# Shaping a Minibinder Against a DUF1877 Family Protein

The target is a DUF1877 family protein from *Corynebacterium*.

Target sequence: MSVGVFFRLSDAEVSPLLNFDGCGKQLVQFLSDMQEQYVDSACEVDTAWDPIHCSLNPFEENQPLDHKAVVSGAHCLLDDIHIGWVTHLDPEQVKKVHSFLDELTDERFTRCYNVMPENLRNPEYGPQECASALGWLEKLRVFYGLAAQESKHVIFSVAF

Starting binder: SEEREALIELILELLAHITDEDDRIFLRFILRKLRSSDDDDDLEDYIEIVEKIIYRNFFGASSQ

Folding the sequences together gives this model.
């Protein structure tokens, strides 16, 4: 199960990740250990990170808009289909994403989801996928609000 | 490349039929990589993953 986790971290807490001296497998393990220690700083979103990301960033060559980089971040710390995907936003970028999420209504998100080509939506469970994503999006909106208020970095992580 | 284009078309066809949430995550992830880069270094890895997904969804369910 490709479960996504977001971490809101201070400069001191994010520094070992930005300067990580190890392989991708060790980075994913480090983040797994961090989740256990920093329960209040972590936001689990199950597999919903994927339909959220796809809805906000259509499959195109162009770079996603900075405020829509909810999952993809501005910097990639790991991008390996055999290991995981780890991305980073600094505090100023976090504030841009938070402002966008704050303005993103359930109706606008649903339209984004439904504009995706039909085959990119779940052919049997599309309405349930969208409804589930909306629930997790609310949790993520609260999380980004806290990160922005605290001037924190955000790290997204998924192990494959 | 023609292989890259063919894989993209295959993934889009598979996404129309495959409902397994984890398999769809991998297919959409590969699709994003294929469309965002012209680099074919990982193409063979992607083909192998897609072949395993095809087997699980269309052939492996009747085995055992």
């Amino acid at each position: 199960m490709s479960v996504g986790v977001f971490f809101r971290l201070s400069d001191a807490e994010v520094s070992p990740l930005l300067n990580f001296d190890g392989c991708g497998k060790q980075l994913v393990q480090f983040l797994s250990d961090m989740q256990e220690q920093y329960v209040d700083s972590a936001c689990e979103v199950d597999t919903a990170w994927d339909p959220i990301h796809c809805s906000l960033n259509p499959f195109e060559e162009n770079q996603p808009l900075d405020h829509k980089a909810v999952v993809s971040g501005a910097h990639c710390l790991l991008d390996d289909i055999h290991i995981g995907w780890v991305t980073h936003l600094d505090p100023e970028q976090v504030k841009k994403v938070h402002s966008f999420l704050d303005e993103l209504t359930d109706e606008r998100f649903t339209r984004c989801y439904n504009v995706m080509p039909e085959n990119l939506r779940n052919p049997e469970y599309g309405p349930q996928e969208c409804a589930s994503a909306l629930g997790w999006l609310e949790k993520l909106r609260v999380f980004y609000g806290l990160a922005a208020q605290e001037s924190k970095h955000v790290i997204f992580s998924v192990a494959f | 490349s023609e292989e890259r284009e063919a894989l993209i078309e295959l993934i889009l066809e598979l996404l129309a039929h495959i409902t397994d949430e984890d398999d769809r995550i991998f297919l959409r992830f590969i699709l994003r990589k294929l469309r965002s880069s012209d680099d074919d270094d990982d193409l063979e890895d992607y083909i192998e993953i897609v072949e395993k997904i095809i087997y699980r969804n269309f052939f492996g369910a009747s085995s055992q």

All structures and effects on binding here are computed judgments of a modelled interface, not measurements.

## 1. Ala16→Trp + Arg24→His + Arg28→Val + Phe29→Ile

Binder Ala16 grazed target Asn119 and Pro123, while Arg24 hydrogen-bonded to the target backbone at Leu120 and Arg121. Arg28 formed salt bridges with target Asp50 and Glu129, and Phe29 lay against target Ile81, Trp85 and Phe160.

The design was predicted to bind far worse, and the starting binder remained the incumbent. No reliable pose emerged. Losing Arg28's charge pairing was a plausible cause, though any of the changes could have contributed.

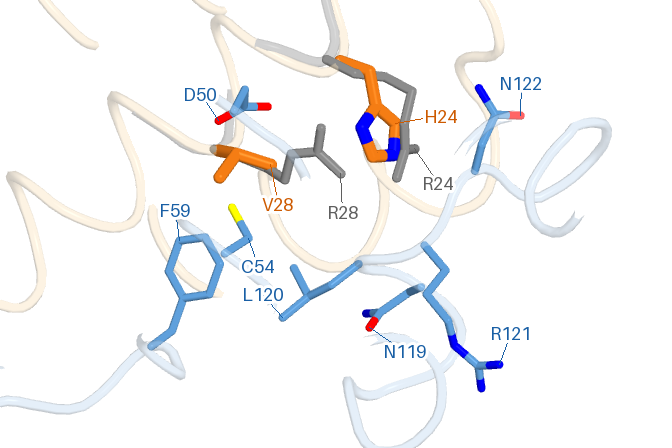
Arg28→Val and Arg24→His, overlaid on the earlier pose near target Asp50, Phe59 and Leu120, with old side chains gray, new ones orange and target residues blue. Throughout, dashed lines are the polar contacts of just the one model drawn; the discussion ignores those that don't recur across predictions.

## 2. Ile18→Val + Ile25→Glu

Ile18, in a binder loop, only brushed target Pro123. Ile25, on helix 2, nestled against target Ser2, Thr47, Trp49 and Asp50.

Predicted binding fell sharply. Val18 behaved like its predecessor, while Glu25 hydrogen-bonded to target Ser2 but lost Thr47 and Asp50. A carboxylate probably suited this partly nonpolar, already acidic site poorly.

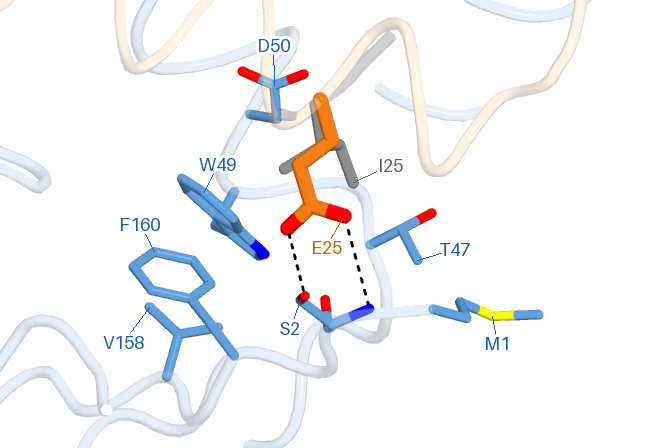
Ile25→Glu beside target Ser2, Thr47, Trp49 and Asp50.

## 3. Glu21→Gln

Binder Glu21, early in helix 2, hydrogen-bonded to target Thr47.

Predicted binding was about the same, so the incumbent stayed. Gln21 touched that threonine without the hydrogen bond, suggesting that neither the bond nor the charge mattered much.

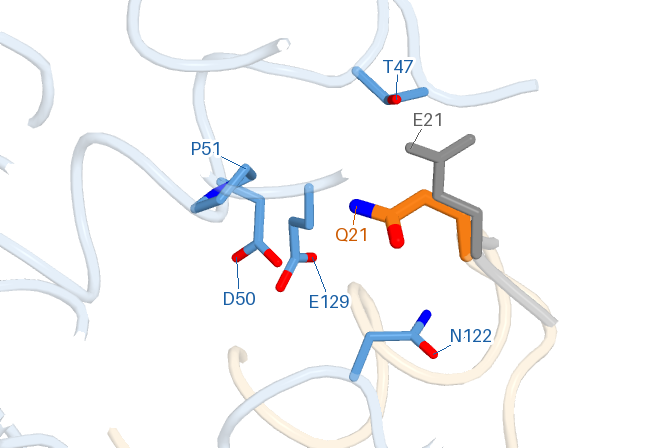
Glu21→Gln near target Thr47 and Asp50.

## 4. Arg35→Ile

Binder Arg35, late in helix 2, made only glancing contact with target Phe59.

This design was predicted to bind better and became the incumbent. Ile35 settled against the phenylalanine, whose ring likely favored a compact hydrocarbon over a long, flexible, charged side chain.

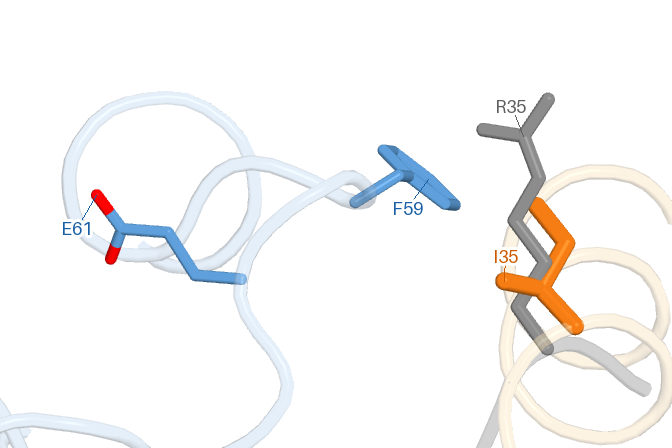
Arg35→Ile beside target Phe59 and Glu61.

## 5. Leu12→Lys + Arg32→His

Leu12, on binder helix 1, hydrogen-bonded through its backbone to target Asn119. Arg32 rested on target Phe59 and bonded to the backbone of Asn57.

The pair was predicted to bind better, and both changes were carried forward. Lys12 kept the backbone bond, while His32 retained arginine's contacts and added target His53 and Cys54. Binder Leu15 and Leu31 also met target Leu120. The histidine ring may have fitted more snugly, but its contribution was not isolated.

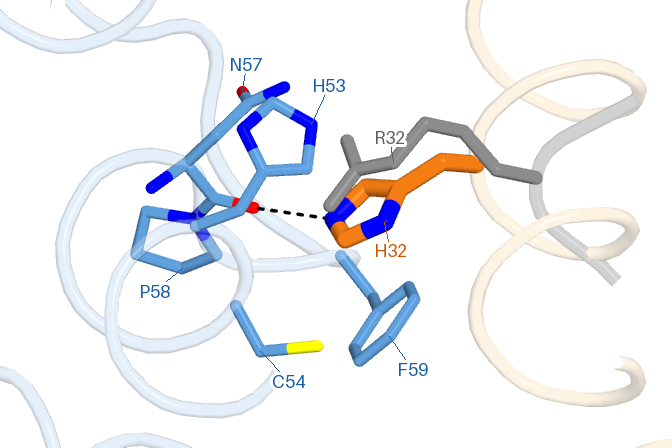
Arg32→His among target His53, Cys54, Asn57 and Phe59.

## 6. Arg24→Tyr + Leu31→Phe + Glu48→Met + Ile49→Thr

Binder Arg24 bonded to the target backbone at Leu120 and Arg121, and Leu31 touched target Phe59 and Leu120. On helix 3, Glu48 skimmed target His82, while Ile49 leaned on target Ile81 and His82.

The prediction was for much worse binding. Tyr24 exchanged target Arg121 for Asn122, Phe31 kept leucine's partners, Met48 made no lasting contact, and Thr49 lost target His82. Binder Leu15 and Phe29 also lost nonpolar contacts, so the bulkier rings may have disturbed the fit.

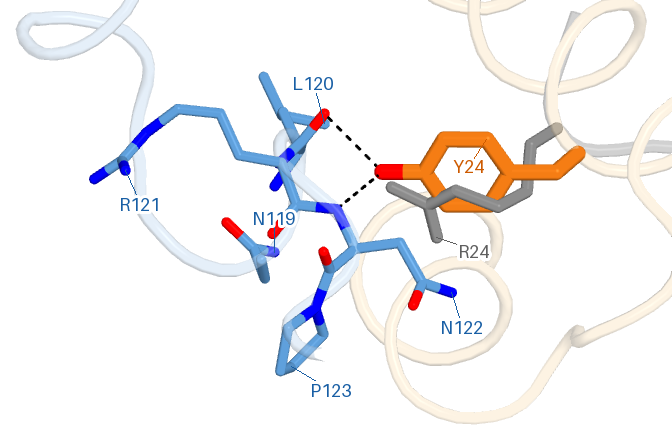
Arg24→Tyr beside target Leu120, Arg121 and Asn122.

## 7. Glu21→Pro + Arg24→Val + Ser36→Glu + Asp42→Lys

Binder Glu21 hydrogen-bonded to target Thr47, and Arg24 to the target backbone at Leu120 and Arg121. Neither Ser36 nor Asp42 consistently reached the target.

Together they were predicted to bind better, giving a new incumbent. Pro21 and Val24 gave up those bonds, but Glu36 hydrogen-bonded to target Asn57, and Lys42 gained a salt bridge and a hydrogen bond with target Asp79. Binder Ala16 also made a backbone bond with target Asn119. Reversing the charge near Asp79 plausibly helped, and proline often suits a helix's first turn, though the credit could not be divided.

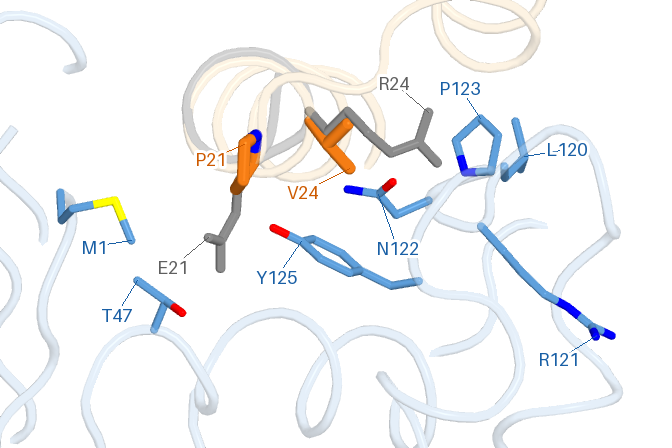
Arg24→Val and Glu21→Pro near target Thr47, Arg121, Asn122 and Tyr125.

## 8. His32→Asn + Lys42→His + Asp45→Val + Ile49→Tyr

Binder His32 touched target His53, Cys54, Asn57 and Phe59, and Lys42 paired with target Asp79. Asp45 hydrogen-bonded to target His82, and Ile49 lay against target Ile81 and His82.

This combination was predicted to bind worse and was dropped. Asn32 lost target Cys54 and Asn57, His42 lost the salt bridge, and Val45 could not keep the hydrogen bond. Tyr49 retained its partners, so the scattered polar losses seemed the likelier explanation.

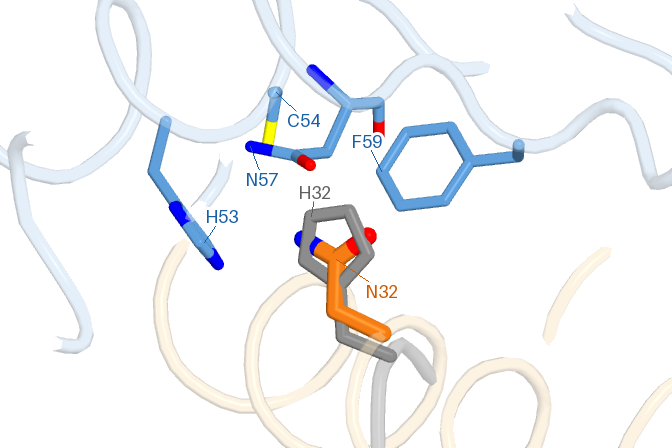
His32→Asn among target His53, Cys54, Asn57 and Phe59.

## 9. Arg28→Glu

Midway along helix 2, binder Arg28 formed salt bridges with target Asp50 and Glu129, touched Cys54 and Phe59, and hydrogen-bonded to the backbone of Leu120.

This change alone was predicted to bind far worse, leaving no trustworthy pose. Glutamate would face the target's carboxylates with a like charge, probably turning attraction into repulsion.

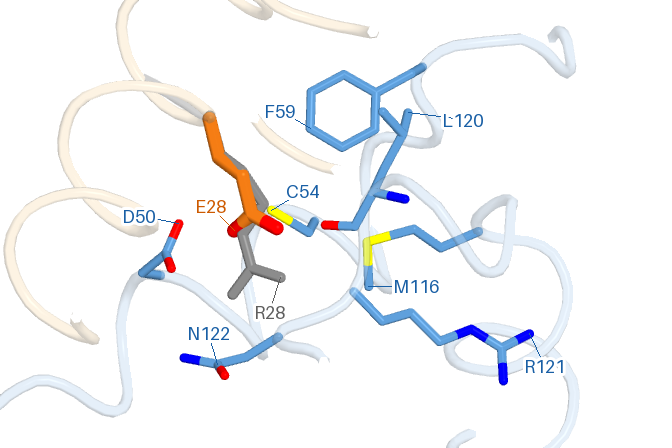
Arg28→Glu, overlaid on the earlier pose near target Asp50, Cys54, Phe59 and Leu120.

## 10. Phe26→Ile + His32→Arg

Binder Phe26 spanned target Ile81 and Phe160. His32 sat among target His53, Cys54, Asn57 and Phe59.

Predicted binding got worse. Ile26 reached only target Phe160, while Arg32 kept all of histidine's partners. The contacts pointed to the missing ring at 26, although arginine had also been replaced in design 5's gain and might have shared the blame.

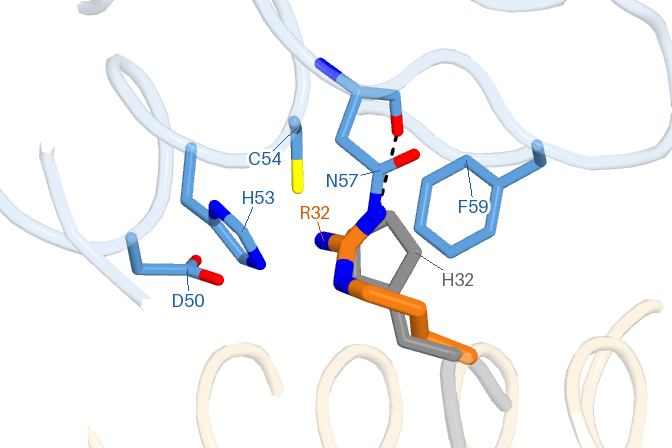
His32→Arg beside target His53, Cys54, Asn57 and Phe59.

## 11. Lys12→Glu + Pro21→Val + Ile49→Val + Glu51→Arg

In the incumbent, Lys12 formed a salt bridge with target Glu60 and touched Leu120. Binder Pro21 grazed target Asn122 and Tyr125, Ile49 met target Ile81 and His82, and Glu51 had no stable partner.

Predicted binding hardly moved, and nothing was adopted. Glu12 lost the salt bridge but bonded through its backbone to target Asn119. Val21 gained target Thr47, Val49 lost target His82, and Arg51 remained unengaged. These positions were either tolerant or their effects cancelled.

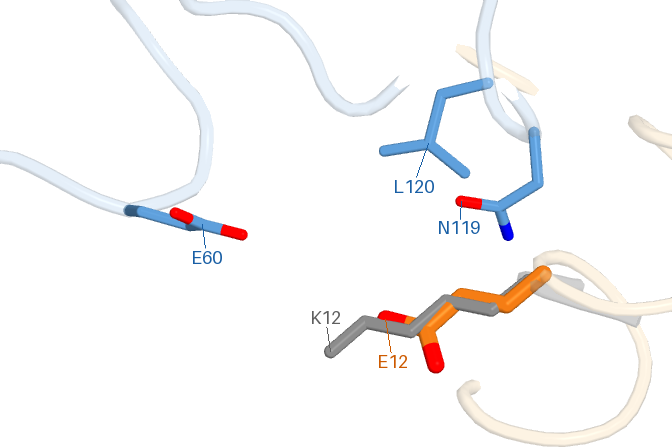
Lys12→Glu near target Glu60, Asn119 and Leu120.

## 12. Leu15→Met

Binder Leu15, on helix 1, rested against target Leu120.

The design was predicted to bind about as well as the incumbent, which was retained. Met15 made the same contact, although binder Lys12 lost target Leu120 and Ala16 lost its backbone bond. Either nonpolar side chain apparently served here.

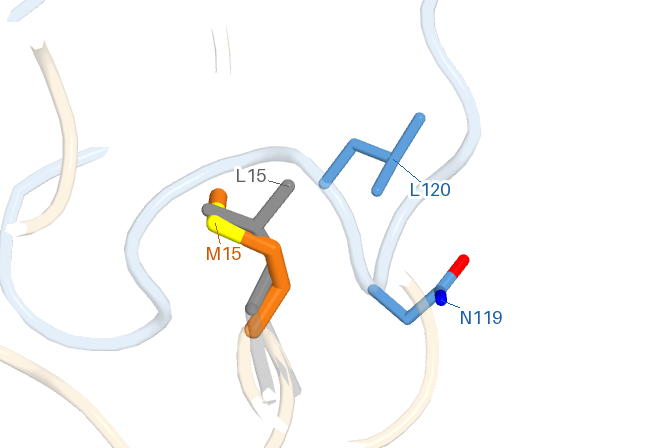
Leu15→Met beside target Asn119 and Leu120.

## 13. Ala16→Leu + Asp22→Leu + Lys33→Val + Lys42→Tyr

Binder Ala16 shared a backbone hydrogen bond with target Asn119, and Asp22 touched target Met1. Lys33 and Lys42 both formed salt bridges with target Asp79.

A large loss in binding was predicted. Leu16 touched target Asn119 without the bond, Leu22 merely brushed target Ser2, and Val33 and Tyr42 found no lasting partners. Binder Asp45 also lost its bond to target His82. Leaving Asp79 without its lysines was a likely contributor.

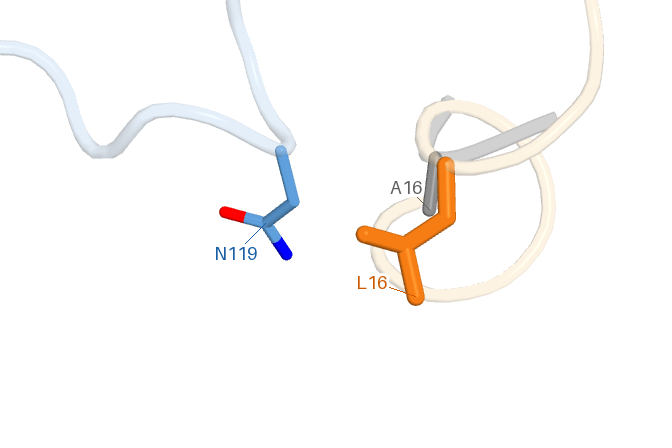
Ala16→Leu beside target Asn119.

## 14. Phe26→Tyr + Arg28→Gln + Leu31→Val + Glu36→Lys

Along helix 2, Phe26 touched target Ile81 and Phe160, and Arg28 paired with target Asp50 and Glu129. Leu31 met target Phe59 and Leu120, while Glu36 bonded to target Asn57.

Far worse binding was predicted, and the binder could not be placed reliably. Neutral glutamine cannot replace arginine's salt bridges, which may have been enough, though the other changes were not tested separately.

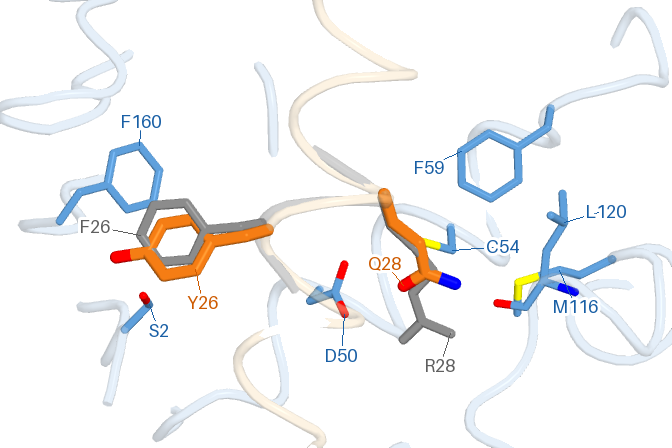
Arg28→Gln and Phe26→Tyr, overlaid on the earlier pose near target Asp50, Phe59 and Phe160.

## 15. Lys12→Tyr + Ala16→Asp + His32→Leu + Ile49→His

Binder Lys12 paired with target Glu60, and Ala16 bonded to the backbone of target Asn119. His32 bonded to the backbone of target Asn57, while Ile49 touched target Ile81 and His82.

The design was predicted to bind worse. Tyr12 traded the salt bridge for contacts with target Pro117 and Asn119, Asp16 and Leu32 kept their neighbors but lost their hydrogen bonds, and His49 lost target His82. The new packing apparently failed to make up for these losses.

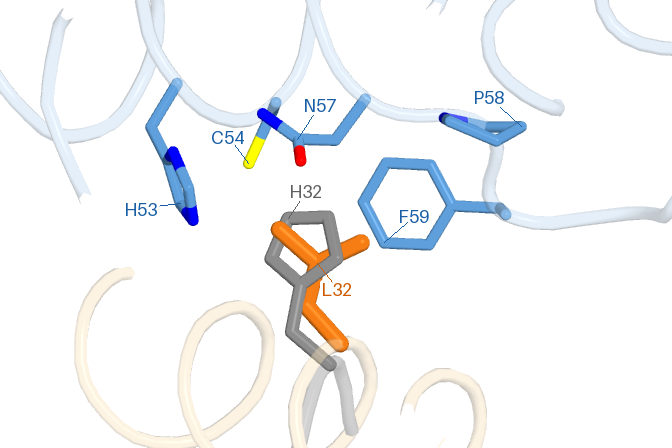
His32→Leu among target His53, Cys54, Asn57 and Phe59.

## 16. Arg28→Gln + His32→Asn + Glu36→Arg + Asp45→Ala

Binder Arg28 paired with target Asp50 and Glu129. His32 and Glu36 both hydrogen-bonded to target Asn57, and Asp45 to target His82.

Binding was predicted to be much worse, with no dependable pose. The same had happened whenever Arg28 was replaced, making its loss the leading suspect.

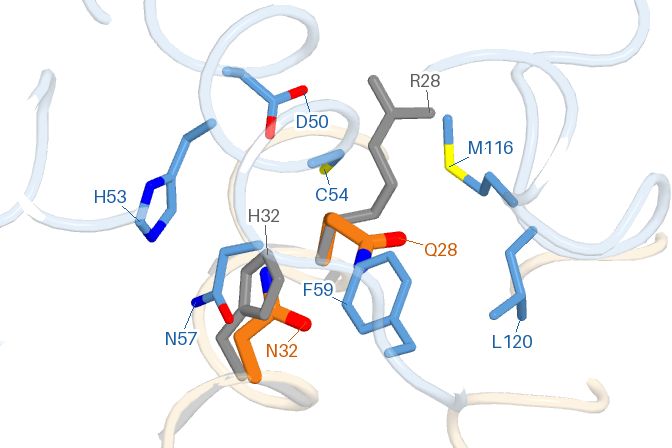
Arg28→Gln and His32→Asn, overlaid on the earlier pose near target Asp50, His53, Asn57 and Phe59.

## What this target asks of a binder

Design 7 was the best overall, with a confidently modelled interface and far better predicted binding than the start. It carried Leu12→Lys + Glu21→Pro + Arg24→Val + Arg32→His + Arg35→Ile + Ser36→Glu + Asp42→Lys.

Final binder: SEEREALIELIKELLAHITDPDDVIFLRFILHKLIESDDDDKLEDYIEIVEKIIYRNFFGASSQ

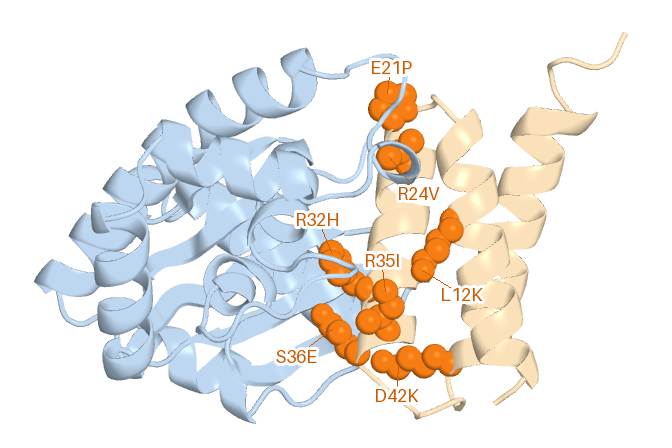
The final complex, with the target pale blue, the binder pale orange and side chains that differ from the start as orange spheres.

The predictions favor a binder centered on helix 2, with Arg28 reaching target Asp50 and Glu129. Around it they favor nonpolar side chains: Ile25 against target Trp49, Phe26 and Phe29 against target Ile81 and Phe160, and Leu31 and Ile35 against target Phe59. Binder position 15 accepted leucine or methionine against target Leu120.

Evidence from grouped changes also favors Lys33 and Lys42 near target Asp79, His32 and Glu36 near target Asn57, and Asp45 near target His82. Binder position 21 appeared tolerant, and Arg24 was dispensable.

Above all, the predictions argue against replacing Arg28. More tentatively, they disfavor an acid at binder position 25, larger side chains at 16, removing the ring at 26, and giving up the lysines facing target Asp79.